# Mutations in an antibody Fv modelled against a PadR family regulator

The target was a PadR family transcriptional regulator from Syntrophoarchaeum: MRMPSGFFKFHTLRLLNERPMYGYEIIREIERKTEKKPSQGSIYPILHELEEKGFVEATWHVVEKGPSRKYYHITDKGREEFERAKQKLTEVFNALFD

The starting Fv, numbered sequentially along each chain, was: VH: EVKLEESGGGLVQPGGSLKLSCAASGFTIDDYIMSWVRQTPDKRLELVAATRPELNKDYYPDSVKGRFTISRDRAKNTLYLQMSSLKSEDTAMYYCTREEGPEKFNIDYWGQGTLVTVSA VL: DIVMTQSQKFMSTSVGDRVTVTCKASQNIEDFLAWYQQKPGQSPKGLIYSADTRFSGVPDRFIGSGSGTDFTLTISNVQSGDLAEYFCQQGFDVLLTFGAGTKLELK

The two are predicted to dock like this:
Amino acid sequence: MRMPSGFFKFHTLRLLNERPMYGYEIIREIERKTEKKPSQGSIYPILHELEEKGFVEATWHVVEKGPSRKYYHITDKGREEFERAKQKLTEVFNALFD
Amino acid sequence: EVKLEESGGGLVQPGGSLKLSCAASGFTIDDYIMSWVRQTPDKRLELVAATRPELNKDYYPDSVKGRFTISRDRAKNTLYLQMSSLKSEDTAMYYCTREEGPEKFNIDYWGQGTLVTVSA
Amino acid sequence: DIVMTQSQKFMSTSVGDRVTVTCKASQNIEDFLAWYQQKPGQSPKGLIYSADTRFSGVPDRFIGSGSGTDFTLTISNVQSGDLAEYFCQQGFDVLLTFGAGTKLELK
């Protein structure tokens, strides 16, 4: 069963609410939790959208001998959006299983 | 159109020196990680020098450290490899390479190569 | 140094077959893995970067997979033009290292 893109977006916000992460970490953590590996082609557009909406922001970690990494940090606006999405999902699940 | 054109290879005796050139066109070499990769007669590929313009740092494996020097001429958009104290194991086809960027160290363009033969 | 191991030096195949080339890294390199194709008398050419992403112009029958230490290149519907040598390369360290290569030959 293929996971909907909104599911990965919610998981991405949830993970970043816990700590800053770069794209590979996000992919691995979603895979660990859901047993489904999201593609780079699904996760990086989500990160771009969240950044454009101001829900996350990014910093570059420059590494002398390795590839530079883009770390994403949830913003206060992003935390507010996460809490709204969490509440809405809880309401939908309660309605479906009453 | 991206092009990398190597020159300066040839036959040299052990202990000798040689300077390879790589004329680049279609991009500015200061915008990319540039490197030299050699292919020995047994077909093995080995990076022998890389330069990271964003860090102003050059990198060499132990096999050539102290003997090879990578450099750039910004005005000529040309990459160089100065080789000294050459050994028979340095015999190889030398490729000029461009890497996509500091986030990913994959080679997106290879030159046609220039052959260096180190033989008594 | 990060050692890249391609355990199969040669692989025999026929046109139309599916083949899988393997590559193992001596440490976790995340997804910083590239594959190159080299035909006789030519320079290497990029096929796959970031473990699973095709370079521009690469046919979709070339499929990269893996992360961490274990990586594969699968070629479906092998064509005569695919008979070449294939090298994996780690890009986790600026001092790139390559596998020894896997040559794809006709049966």

All structures and binding outcomes described here were computed, and none was measured.

## Heavy Pro102Ala, light Gly91Asp and light Phe92His

Together, these mutations were predicted to be damaging relative to the starting design, which remained the parent. Heavy Pro102, in CDR-H3, had formed a backbone hydrogen bond with target Ser68, while light Gly91 and Phe92, in CDR-L3, had grazed the target around Pro67. The variant could not be placed reliably, so its contacts offered no explanation.

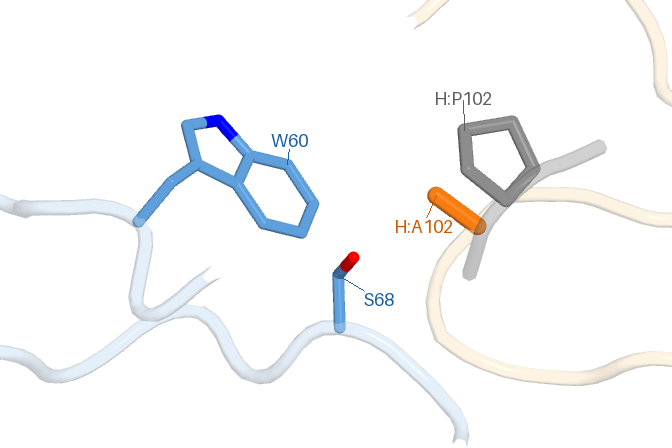
Heavy Pro102Ala near target Trp60 and Ser68, with the old side chain gray, the new one orange and target residues blue. Dashes in these pictures mark polar contacts in a single prediction; some don't hold up in repeat predictions, and the text doesn't count them.

## Heavy Pro102Ser, light Phe32Trp and light Val94Thr

This variant gave a predicted loss and was discarded. In the parent, light Phe32 lay against target Pro67, and light Val94 met target Lys65 through packing and a backbone hydrogen bond. Again no dependable pose emerged. Both variants so far had removed heavy Pro102, whose ring may hold the backbone in position for target Ser68, but neither isolated it.

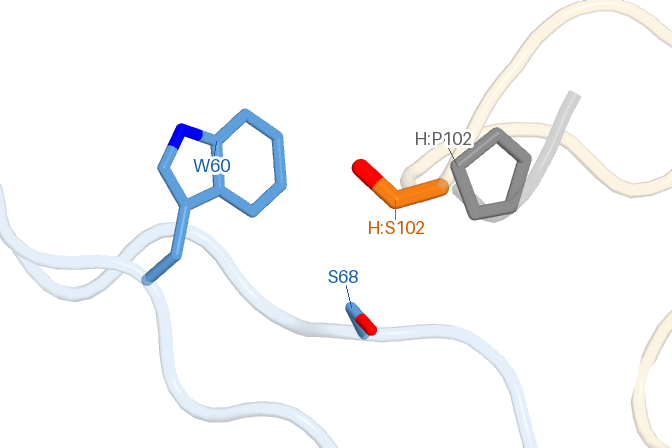
Heavy Pro102Ser with target Trp60 and Ser68.

## Light Asp31Trp and Asp93Glu

Predicted affinity increased with this pair, which became the parent. In CDR-L1, Asp31 had touched target Tyr24 and hydrogen-bonded to Gln40. Tryptophan gave up that bond but spread across Gly23, Tyr24, Ile27, Gln40 and Tyr44, a largely nonpolar helical patch that plausibly suited a broad ring better than a carboxylate. Light Glu93 only brushed target Lys65 and Gly66, making tryptophan the likelier contributor, although the two were not separated.

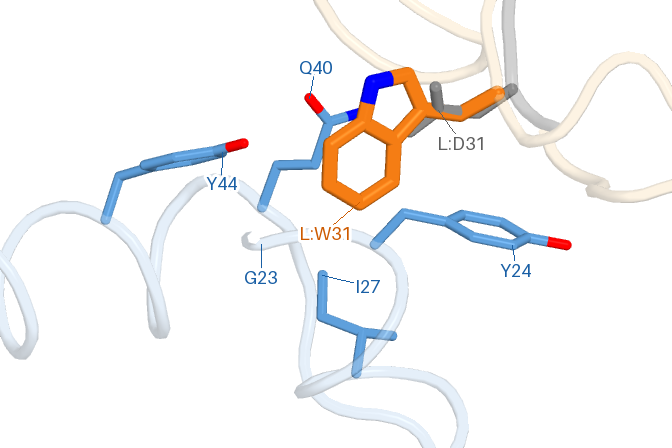
Light Asp31Trp with target Gly23, Tyr24, Ile27, Gln40 and Tyr44.

## Heavy Lys104Asp and light Phe92Tyr

A large predicted loss followed, and the parent was kept. Both original residues had made only glancing contact, heavy Lys104 with target Pro67 and light Phe92 with Lys65, Gly66, Pro67 and Arg69. The variant's placement was too uncertain to show whether the charge reversal or the added hydroxyl was responsible.

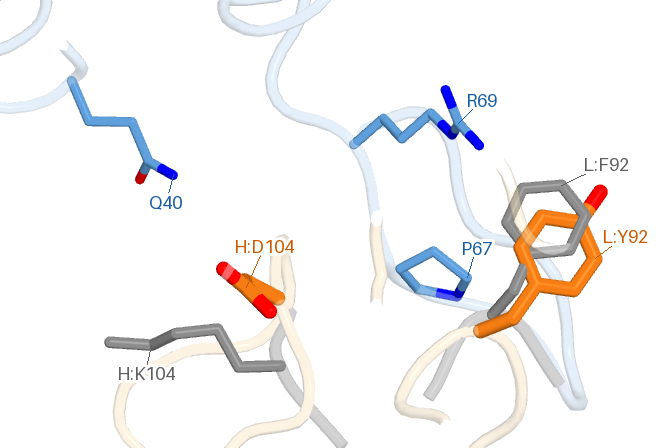
Light Phe92Tyr and heavy Lys104Asp with target Gln40, Pro67 and Arg69.

## Light Phe32Tyr and Asp52Glu

These conservative mutations were predicted to be beneficial and were carried forward. Tyr32 preserved the contact with target Pro67, a favorable pairing of aromatic and proline rings. In CDR-L2, Glu52 retained the aspartate's hydrogen bond to target Gln40 and also packed against that residue. Its extra methylene may have improved the fit, though either mutation could have contributed.

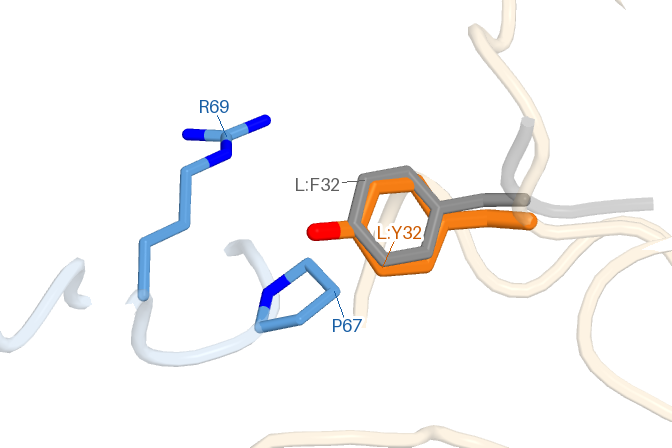
Light Phe32Tyr with target Pro67 and Arg69.

## Heavy Asp58Glu, light Thr53Asn and light Phe92Asn

The combination was predicted to be advantageous and became the parent. Light Thr53 had scarcely reached target Gln40, whereas asparagine hydrogen-bonded to it, and neighboring light Glu52 gained a bond to the Gln40 backbone. Heavy position 58 stayed without lasting target contact, and light Asn92 grazed the same residues as the phenylalanine. The richer bonding around Gln40 was the most visible explanation, but no mutation was tested alone.

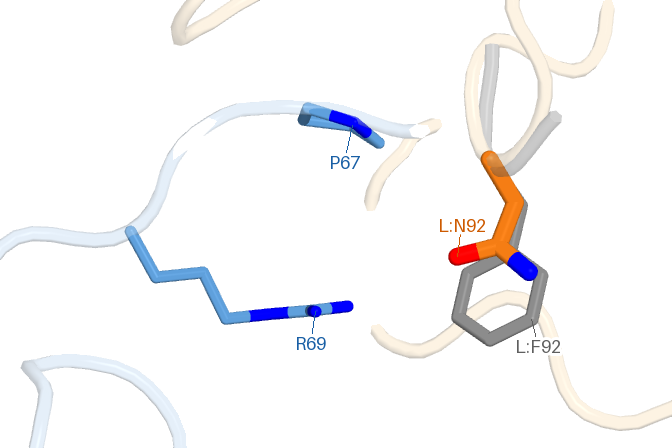
Light Phe92Asn with target Pro67 and Arg69.

## Heavy Leu55His

Predicted affinity decreased, so leucine was retained. This CDR-H2 residue had rested against Val62 and Glu64 in the target loop, and histidine kept only the Val62 contact. The flat, polar ring probably fitted less well than leucine against the valine and the aliphatic part of the glutamate.

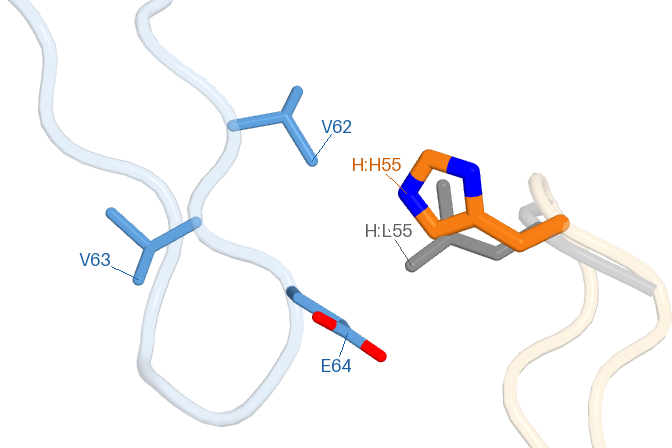
Heavy Leu55His with target Val62, Val63 and Glu64.

## Heavy Glu54Gln

This mutation was predicted to be neutral and was not adopted. Neither side chain engaged the target consistently, which suggested that the charge at this CDR-H2 position mattered little.

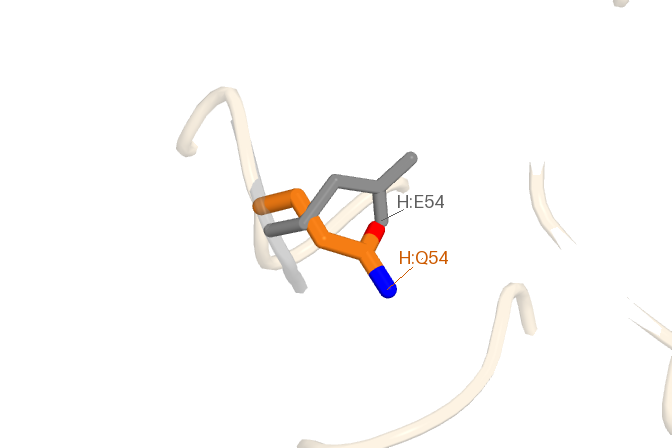
Heavy Glu54Gln, with no target residue close enough to be drawn.

## Heavy Tyr59Glu and light Tyr32Trp

The pair was predicted to be deleterious, leaving the parent unchanged. Heavy Tyr59 had lain against target Glu64 and hydrogen-bonded to its backbone. Glutamate did neither, and may have been repelled by the like charge. Light Trp32 still met target Pro67, but heavy Arg52 lost its bond to the Gly66 backbone and light Val94 its packing with Lys65. A new hydrogen bond from light framework Ser67 to target Lys37 apparently did not offset the looser hold on the loop.

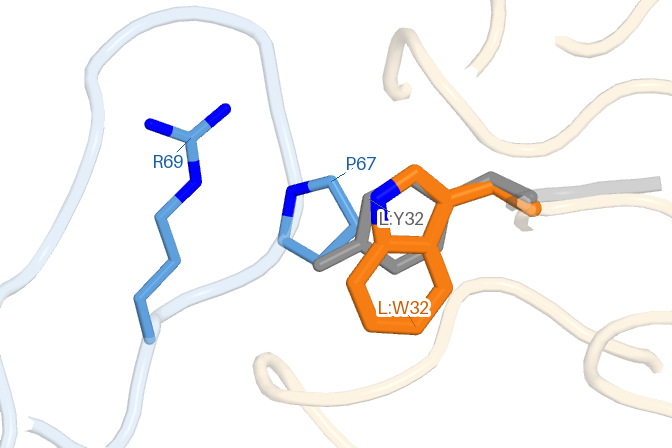
Light Tyr32Trp with target Pro67 and Arg69.

## Heavy Asn106Ser

This single mutation yielded a predicted gain and was carried forward. Neither residue at this CDR-H3 position made sustained contact with the target, yet heavy Arg52 acquired a hydrogen bond to target Ser68. The effect was presumably indirect, with the smaller side chain perhaps letting the binding loops settle differently.

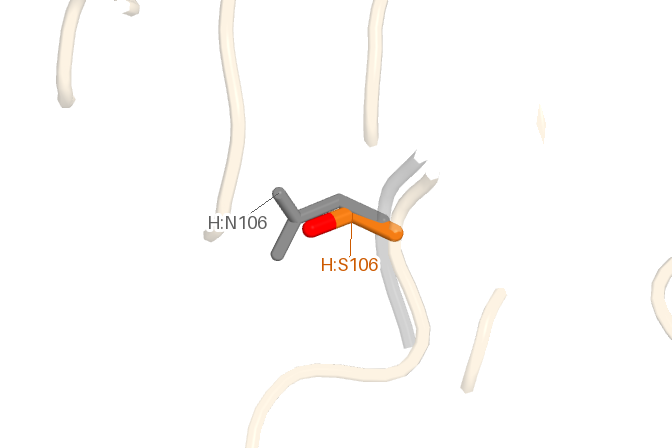
Heavy Asn106Ser, with no target residue near enough to appear.

## Heavy Tyr59His and light Asn53Thr

These mutations were predicted to be damaging and were dropped. Heavy His59 only skimmed target Glu64 and Lys65, without tyrosine's backbone bond, and heavy Arg52 lost its bond to Ser68. Restoring light Thr53 removed the asparagine's bond to target Gln40, while light Glu52 lost its packing there and its bond to the backbone. Two regions thus lost contacts at once, and either could have explained the result.

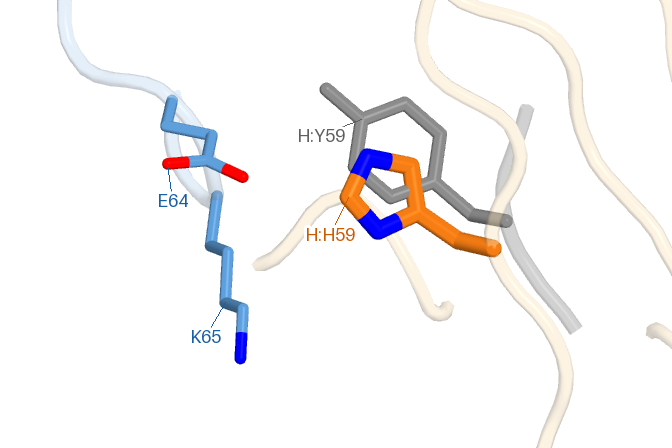
Heavy Tyr59His with target Glu64 and Lys65.

## Heavy Tyr59Phe and Phe105Trp

The variant showed a predicted loss and did not replace the parent. Phe59 packed against target Glu64 and Lys65 but lacked the hydroxyl needed to bond to the Glu64 backbone. Trp105 covered target Gly66 and Pro67 as phenylalanine had, and heavy Pro102 gained contact with Trp60. Every replacement of Tyr59 had lost the same bond, suggesting that the hydroxyl mattered, although each came with another mutation.

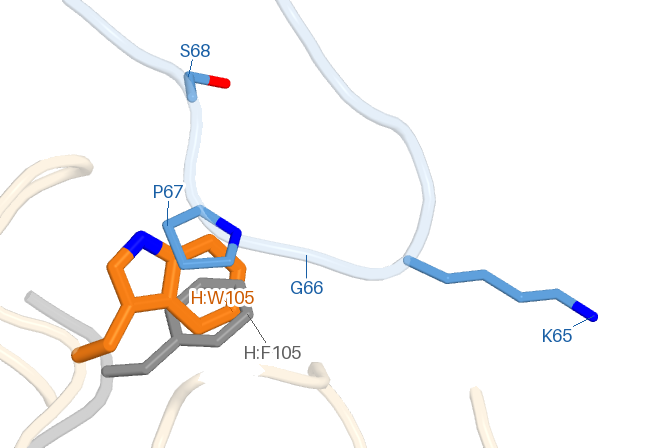
Heavy Phe105Trp with target Lys65, Gly66, Pro67 and Ser68.

## Light Asn53Tyr

Tyrosine was predicted to be deleterious here, and asparagine stayed. The ring leaned against target Gln40 in place of the amide's hydrogen bond, while light Ser67 gained a bond to target Lys37. Together with the threonine variants, this suggested that the position needed a well-placed polar group more than bulk.

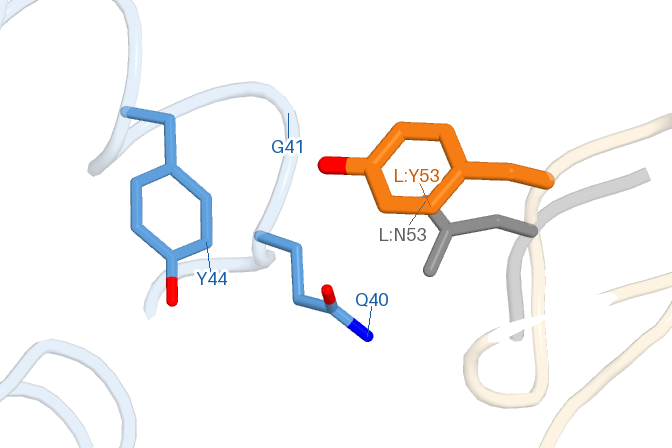
Light Asn53Tyr with target Gln40, Gly41 and Tyr44.

## Heavy Leu55Ile and Glu103Pro

Predicted affinity decreased sharply, and both mutations were rejected. Ile55 kept contact with target Glu64 but not Val62. Pro103 lost the glutamate's packing against Trp60 on a target strand, and the backbone bond between heavy Pro102 and target Ser68 disappeared, although heavy Glu54 gained a bond to that serine. Consecutive prolines may have distorted CDR-H3, but the share due to isoleucine was unknown.

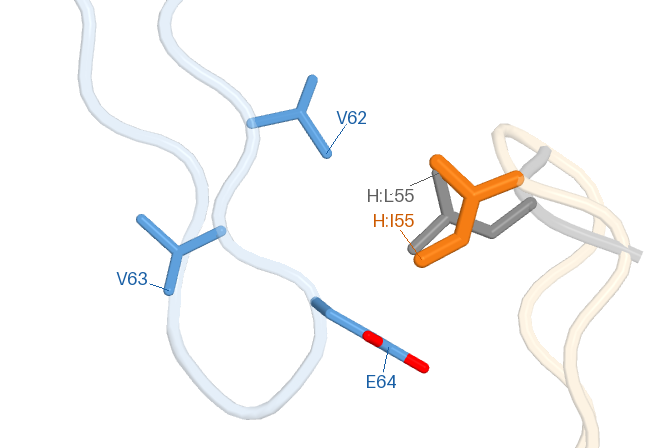
Heavy Leu55Ile with target Val62, Val63 and Glu64.

## Light Glu30Leu and Ser50Asn

This pair was predicted to be damaging, and the parent stood. Glu30 had formed a salt bridge with target Arg69, hydrogen-bonded to Tyr22 and packed against Tyr22 and Tyr24. Leucine kept only the Tyr24 contact. Position 50 bonded to target Gln40 through its backbone with either side chain, so the missing carboxylate was the more probable cause.

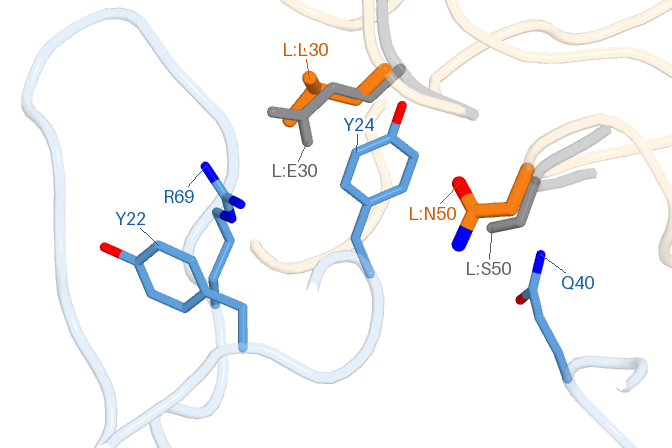
Light Glu30Leu and Ser50Asn with target Tyr22, Tyr24, Gln40 and Arg69.

## The best design and what the target favored

The best design was the variant that introduced heavy Asn106Ser. It also carried heavy Asp58Glu and light Asp31Trp, Phe32Tyr, Asp52Glu, Thr53Asn, Phe92Asn and Asp93Glu. It showed a large predicted gain over the start, with a confidently modelled interface.

Its sequence was: VH: EVKLEESGGGLVQPGGSLKLSCAASGFTIDDYIMSWVRQTPDKRLELVAATRPELNKEYYPDSVKGRFTISRDRAKNTLYLQMSSLKSEDTAMYYCTREEGPEKFSIDYWGQGTLVTVSA VL: DIVMTQSQKFMSTSVGDRVTVTCKASQNIEWYLAWYQQKPGQSPKGLIYSAENRFSGVPDRFIGSGSGTDFTLTISNVQSGDLAEYFCQQGNEVLLTFGAGTKLELK

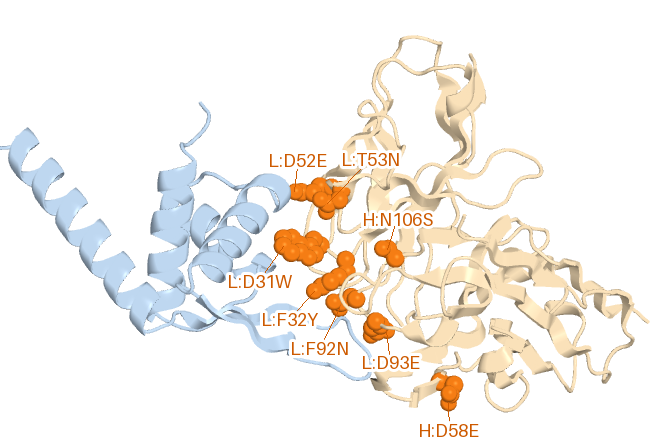
The whole final complex, with the target pale blue, the binder pale orange and side chains that differ from the start as orange spheres.

On the target's helical surface, the predictions favored a broad aromatic at light 31 over the Tyr24 patch, with glutamate at light 52 and asparagine at light 53 bonding to Gln40. Nearby, they favored an acid at light 30 facing target Tyr22 and Arg69.

Along the target loop from Val62 to Ser68, the favored design bound the backbone through heavy Arg52, Tyr59 and Pro102 and light Val94, and paired heavy Lys57 with target Glu64. Heavy Leu55 supplied aliphatic packing, heavy Phe105 and light Tyr32 set aromatic rings against target Pro67, and heavy Glu103 lay against Trp60. Away from the contacts, serine was preferred to asparagine at heavy 106.

The predictions disfavored histidine at heavy 55 and tyrosine at light 53. On the weaker evidence of combined mutations, they also argued against replacing heavy Tyr59 or Pro102, placing proline at heavy 103, reversing the charge at heavy 104, removing the acid at light 30, or enlarging the rings beside target Pro67 to tryptophan.